# A nanobody against a MoaD/ThiS family protein

The starting design was a nanobody that lay against its target, a MoaD/ThiS family protein from Paraperlucidibaca, mainly through CDR2 and CDR3. Every structure and outcome described here was computed, and none rests on a binding measurement.

Target sequence: MIIELCLFARYREAVGIERERIEVDVTSIADLRDTLLGRGDNWAVLADPKLCCARNQTLCSLESAIADGDEIAFFPQMTGG

Starting nanobody: EVQLVESGGGLVQAGGSLRLSCAASGSTIEDDDLRWYRQAPGKQRELVASILYPDTKLYVDSVKGRFTISRDNAENTLYLQMNSLKPEDTAVYYCWDYDYGNDDREYWGQGTQVTVSS

Here is the predicted structure of the unmutated complex.
């Protein structure tokens, strides 16, 4: 499947990519994150236990399923009260 | 320093609309991450919508399609347009600003009450 990957805040800065169109064979956002971690180097920032995600501009969990053409965003939790 | 002042809350019938405003002073919000939170009586504060720098808008599922987050950089103001309001939207709504340019600090408004009658 082909998805649109979006990175924000310190993830964008660490990887040097804000937006990337990628071909992957995954079933969940967690599987996507694990695949990206496998790239090594600066992608290790996505191992952050406070990582948040969204699918098609809807906040969701890492367990959420992915479909072809989805937009997947990763961003760090910044402390909210 | 930075201050956030919410307004626009009130009593509205179900199906109605409200527009919340959050006026910021002491720093510009153009380069910040911005959020609206809400807290209903007896519940934990929950995220409603976000603007992630530079301009990515995210929503929780329960409000997507009904609420629109936006900002006006010239007026240094964050907005939440709330349409098709439901009684379960009744809460105190808080704006939140993460100011990268001011020692990476978060700021909270005082909240504005939204009450949706059935």
């Amino acid at each position: 499947m082909i998805i649109e990957l979006c990175l924000f805040a310190r993830y964008r800065e660490a990887v040097g990519i804000e937006r990337e169109r990628i071909e992957v064979d995954v079933t969940s956002i967690a599987d996507l994150r694990d695949t990206l971690l496998g790239r090594g180097d600066n992608w290790a920032v996505l191992a952050d236990p406070k990582l948040c995600c969204a699918r098609n501009q809807t906040l969701c969990s890492l367990e959420s399923a992915i479909a072809d053409g989805d937009e997947i965003a990763f961003f760090p939790q910044m402390t909210g009260g | 320093e930075v201050q956030l002042v919410e307004s626009g809350g009130g009593l509205v019938q179900a199906g109605g609309s409200l527009r919340l405003s959050c006026a910021a002073s002491g720093s510009t919000i153009e380069d910040d991450d911005l959020r609206w939170y809400r807290q209903a009586p007896g519940k934990q504060r929950e995220l409603v919508a976000s603007i992630l720098y530079p301009d990515t808008k995210l929503y929780v599922d329960s409000v997507k399609g009904r609420f629109t987050i936006s900002r006006d950089n010239a007026e240094n103001t964050l907005y939440l347009q709330m349409n098709s309001l439901k009684p379960e939207d009744t809460a105190v709504y808080y704006c939140w600003d993460y100011d990268y340019g001011n020692d990476d600090r978060e700021y909270w408004g005082q909240g504005t009450q939204v009450t949706v009658s059935s």

Residues are numbered sequentially along each chain, without an antibody numbering scheme. In CDR2, binder L52 rested on target F8 and F75, binder T56 on F8, and binder L58 on A54, Q57, L59 and F75. The backbone of binder Y59 formed hydrogen bonds with the backbone of target Q57 and L59, while that of binder Y53 bonded to target R12. The nanobody's framework residues L47, D61 and K64 lined the target loop from N56 to L59. In CDR3, W96, Y98, Y100 and E106 gathered around M78 and T79 in the target's C-terminal tail.

Each design was made from, and compared with, the best one so far, called the reference. Edits always refer to the binder.

## CDR2 at F8 and F75, and the CDR3 loop

L52V was predicted to destabilize the complex severely. Leucine had packed against the rings of target F8 and F75, and with valine the nanobody had no reliable placement. Valine is shorter and branches next to the backbone, so it may not fill the same space against those rings.

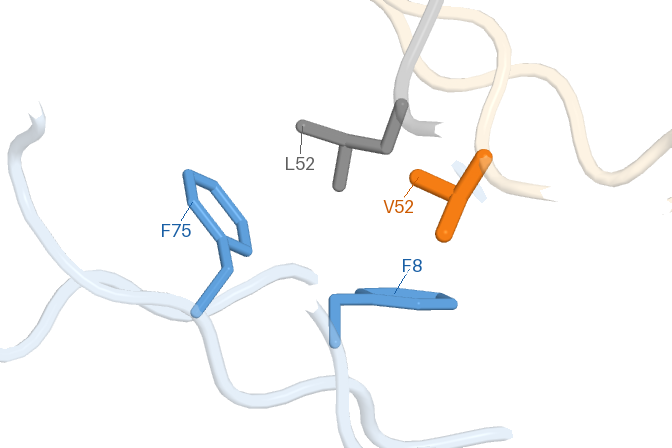
L52V beside target F8 and F75, with the old side chain in gray, the new one in orange and target residues in blue. In every panel, a dashed line is a polar contact in that particular model; only those that persist from model to model count as bonds in the text.

With Y98Q, predicted affinity fell. The tyrosine had lain against target M78, and the glutamine design could not be positioned with confidence. Aromatic rings pair well with methionine's sulfur and nonpolar chain, and a flexible, polar amide is probably a poor substitute.

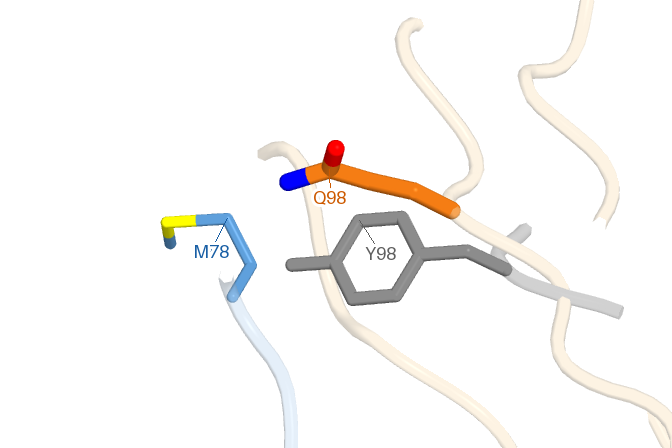
Y98Q next to target M78.

D103G came out far ahead in the prediction and became the reference. Neither aspartate nor glycine at this CDR3 position kept a steady contact with the target, so contacts do not explain the gain. Glycine removes a charge and allows unusual backbone angles, which might help the loop settle.

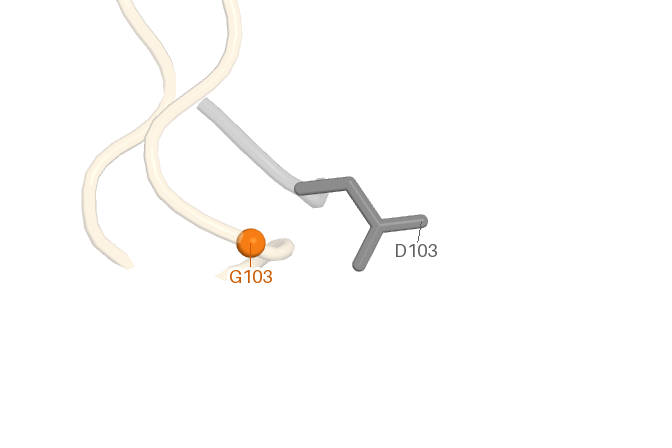
D103G, with no target residue near enough to be drawn.

The modelled interface deteriorated sharply with T56S. Threonine had packed on target F8, whereas serine left the binding mode uncertain. The two differ by only a methyl group, which may have supplied nonpolar surface against the ring or steadied the local backbone.

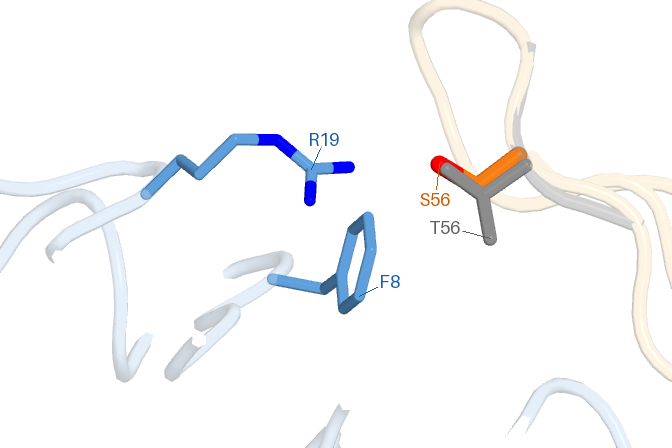
T56S with target F8 and R19.

L52F put the design far behind in the prediction. Leucine's fit against target F8 and F75 gave way to a complex with no dependable pose. Phenylalanine can pack well with other rings, but here it may be too bulky or rigid. Together with the valine result, this suggested that shape matters as well as hydrophobicity.

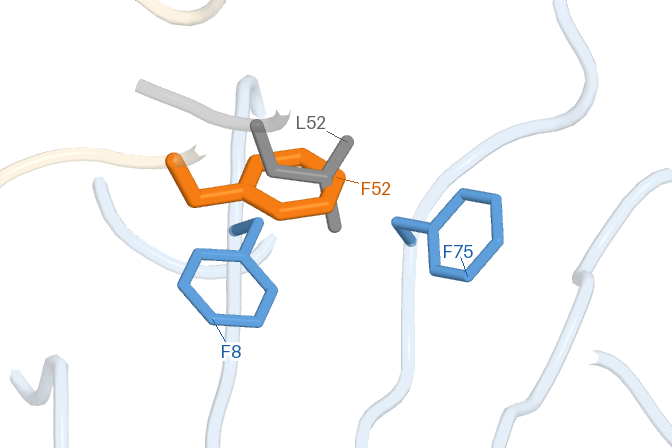
L52F beside target F8 and F75.

## Around the target's C-terminal tail

Predicted affinity was much lower with D33P. This CDR1 aspartate had only grazed target A9 and M78, yet the proline design lacked a trustworthy pose. So light a contact hardly accounts for the loss. Proline restricts the backbone and lacks an amide hydrogen, so a disturbed CDR1 is a plausible cause.

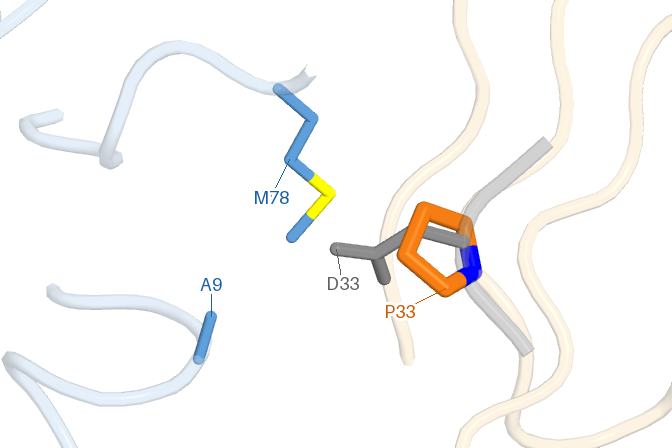
D33P near target A9 and M78.

E106K was also predicted to be strongly destabilizing. In the reference, the glutamate packed on target T79 and formed a hydrogen bond with the backbone of G80. With lysine, no clear binding mode emerged. A carboxylate accepts hydrogen bonds while lysine's amine donates them, so the edit probably removed a suitable partner for the tail's backbone.

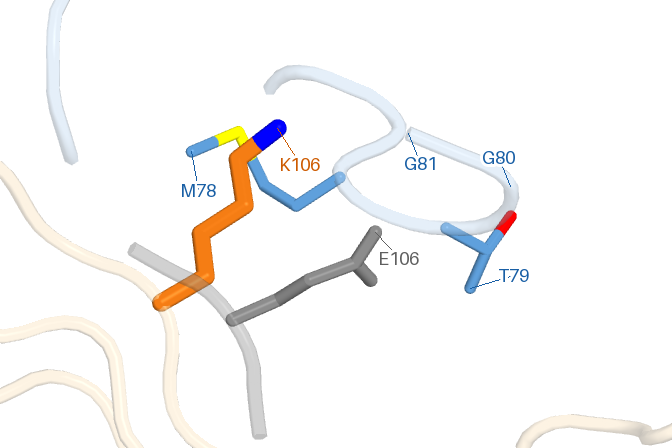
E106K alongside target M78, T79, G80 and G81.

For R35P, predicted affinity dropped steeply. The CDR1 arginine had hydrogen-bonded to the backbone of target P76 and Q77, and proline merely packed on M78. Elsewhere, binder Y53 lost its bond to target R12, and binder Y98 and Y100 came away from M78. Arginine is well suited to binding backbone carbonyls. Losing that anchor, perhaps along with backbone strain from proline, seems to have unsettled the wider interface.

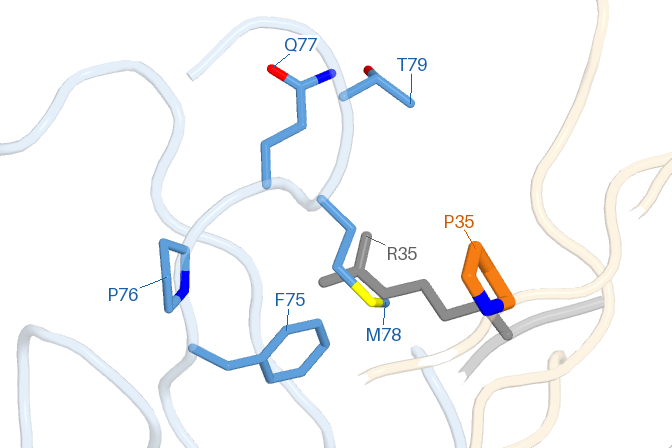
R35P with the target stretch from F75 to T79.

## The L59 patch and the residues facing M78

L58V was predicted to stabilize the complex greatly, and it joined G103 in a new reference. Leucine had touched target A54, Q57, L59 and F75, while valine kept only A54 and L59, so added contact was not the explanation. Valine favors an extended backbone and might support the neighboring binder Y59 in its pairing with the target. It may also simply fit the patch with less crowding.

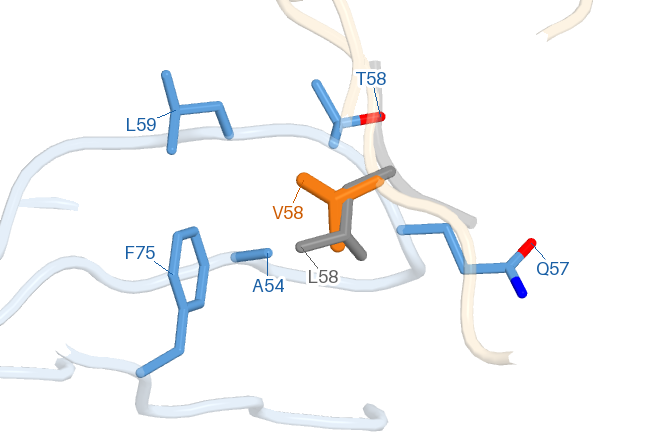
L58V among target A54, Q57, T58, L59 and F75.

W96N left predicted affinity far lower. Tryptophan had covered target M78 and T79, but asparagine held no lasting contact. Binder R35 lost its bond to the backbone of target Q77 and packed on M78, while binder V58 and V60 picked up target F75 and L59, respectively. These new contacts did not compensate, suggesting that the tail needs the broad surface of the indole ring.

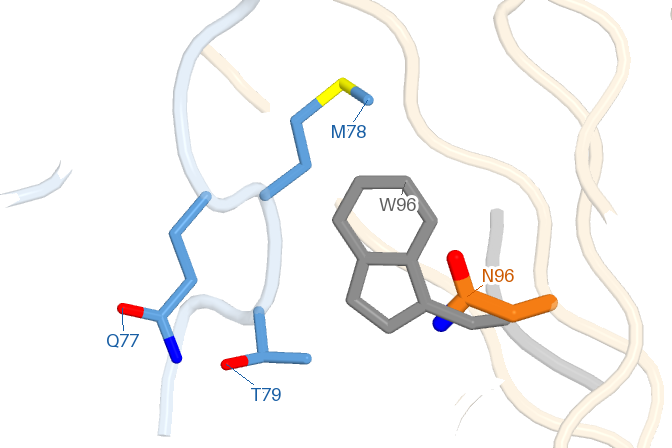
W96N beside target Q77, M78 and T79.

K57R made no appreciable difference to the prediction and was not kept. Lysine and arginine both just brushed target Q57. Exchanging one long, positive side chain for another probably matters little at the margin of the interface.

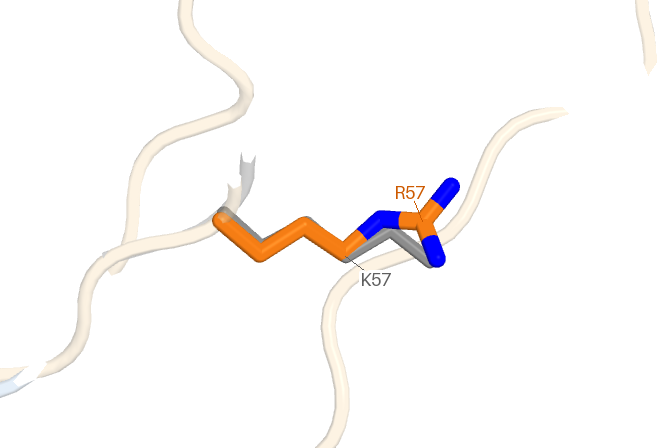
K57R, shown without target residues because none is close enough to be drawn.

Predicted affinity stayed about level with Y100T, so the reference retained tyrosine. The ring had packed on target M78, and threonine made no steady contact. Meanwhile, binder D33 gained packing on M78 and binder V58 on target Q57. These shifts may have offset the loss, or Y100 may contribute less than W96 and Y98.

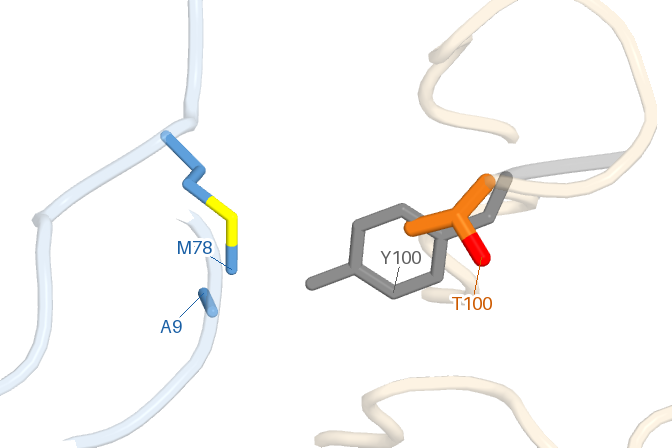
Y100T near target A9 and M78.

L52M came out well behind in the prediction, by a large margin. Methionine still packed on target F8 and F75, as leucine had, and binder V58 and V60 gained target F75 and L59, respectively. At the tail, however, binder R35 lost its bond to target Q77, and binder Y37 and W96 lost touch with T79. The differently shaped side chain may have shifted how the nanobody sat. With valine and phenylalanine also disfavored, the site appeared to select for leucine's particular shape.

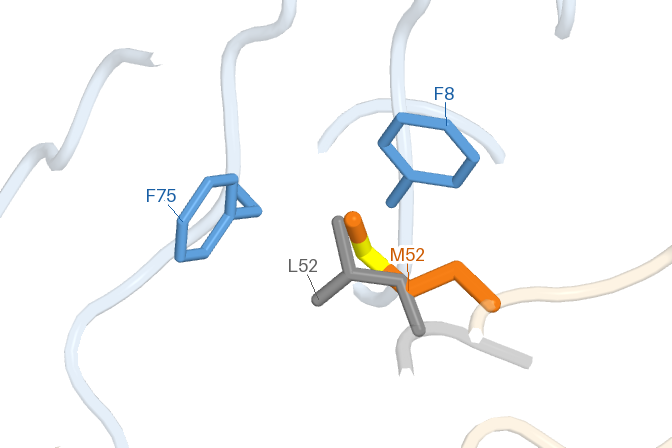
L52M against target F8 and F75.

The modelled interface improved with D33E, which was carried forward alongside V58 and G103. Where aspartate had barely reached target A9 and M78, glutamate packed on M78. Binder V58 also gained contact with target Q57 and F75. The extra methylene probably lets the side chain lie against the methionine while keeping the same charge and avoiding proline's backbone restrictions.

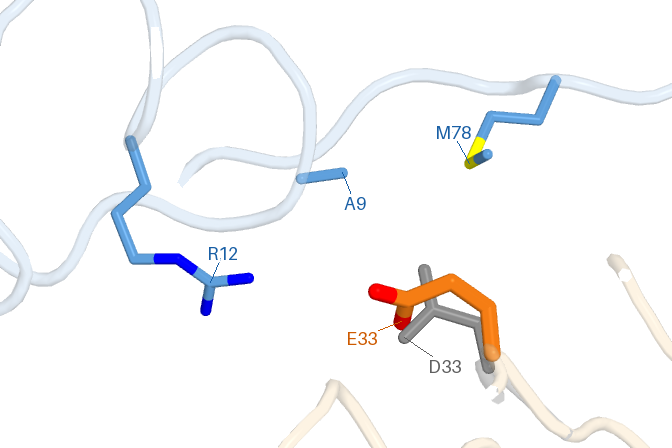
D33E with target A9, R12 and M78.

## CDR2 from the L59 patch to R12

With V58E, predicted affinity fell heavily. Valine now sat against target A54, Q57, L59 and F75, and the glutamate design had no convincing pose. The patch is largely nonpolar, so burying a carboxylate there would probably cost hydration with little in return.

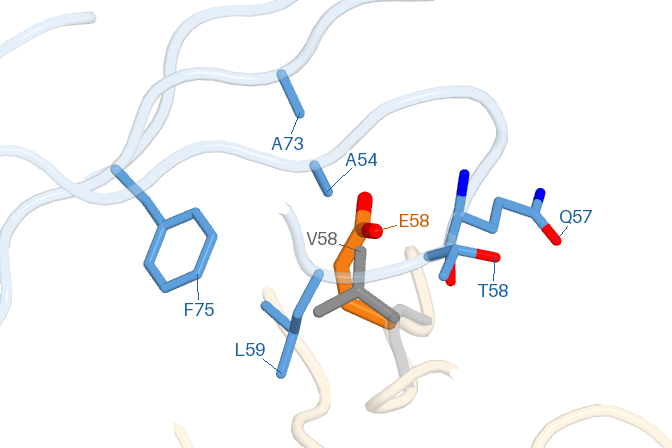
V58E laid onto the earlier design's pose, with target A54, Q57, T58, L59, A73 and F75.

V58L, which restored the starting residue, was predicted to destabilize the complex greatly. Leucine touched the same target residues as valine: A54, Q57, L59 and F75. Elsewhere, binder L47 lost target F75 and binder W96 lost T79, while binder Y37 and W108 gained G80. The longer side chain may have nudged the partners into a less favorable arrangement. Valine had now beaten leucine in the prediction both with and without E33.

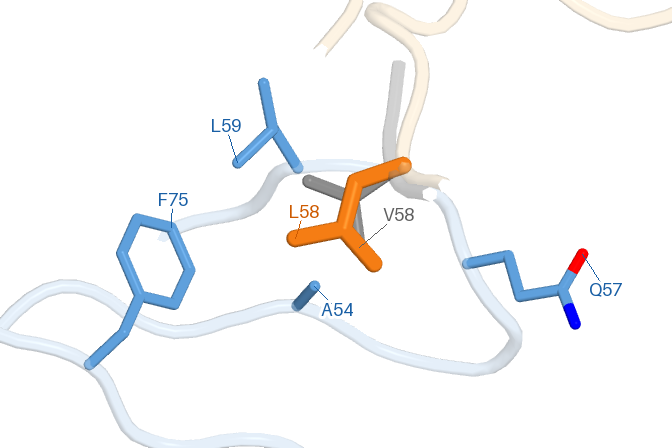
V58L against target A54, Q57, L59 and F75.

P54N made the modelled interface deteriorate drastically. Proline had only skimmed target R12 and E18, but with asparagine the nanobody's placement became uncertain. Direct contacts explain little here. The proline may hold the CDR2 turn in a shape that presents binder L52, Y53 and T56 to the target.

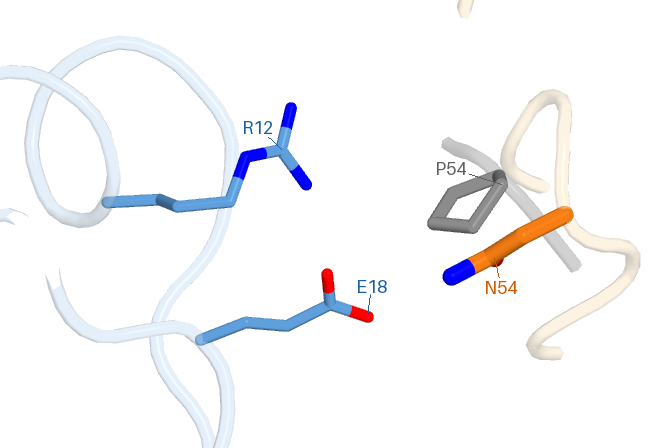
P54N laid onto the earlier design's pose, near target R12 and E18.

## The resulting complex

The best design combined D103G, L58V and D33E. Its predicted affinity was far higher than that of the starting nanobody, and its interface was modelled with confidence.

Final nanobody: EVQLVESGGGLVQAGGSLRLSCAASGSTIEDDELRWYRQAPGKQRELVASILYPDTKVYVDSVKGRFTISRDNAENTLYLQMNSLKPEDTAVYYCWDYDYGNGDREYWGQGTQVTVSS

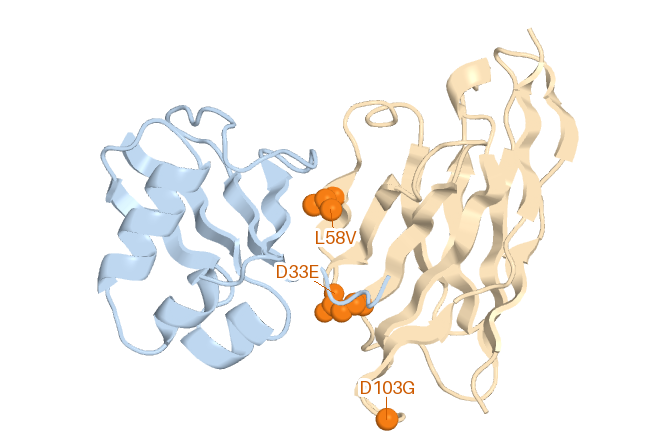
The whole final complex, with the target in pale blue, the binder in pale orange and the side chains that differ from the start as orange spheres.

## What this target wants from a binder

On the hydrophobic face, the predictions favor closely matched side chains. Target F8 and F75 were best served by leucine at binder position 52, with threonine at 56 and proline at 54 in the same loop. The patch formed by target A54, Q57, L59 and F75 suited a compact valine at binder 58. The backbone bonds from binder Y53 and Y59 and the framework contacts of L47, D61 and K64 persisted in the best design, but those residues were never edited.

At the target's tail, the predictions favor aromatic packing combined with hydrogen bonds to the backbone. Binder W96 and Y98 covered M78, glutamate at 33 added to that packing, R35 held the backbone of P76 and Q77, and E106 held that of G80. Away from direct contact, glycine was preferred to aspartate at binder 103. Positions 57 and 100 each tolerated the one alternative tried.

The predictions argue against proline at binder 33 or 35, polar amides in place of the rings at 96 and 98, lysine at 106, and a longer or acidic side chain at 58. They also discourage trimming T56, loosening the turn at P54, or assuming that another hydrophobic residue can stand in for L52.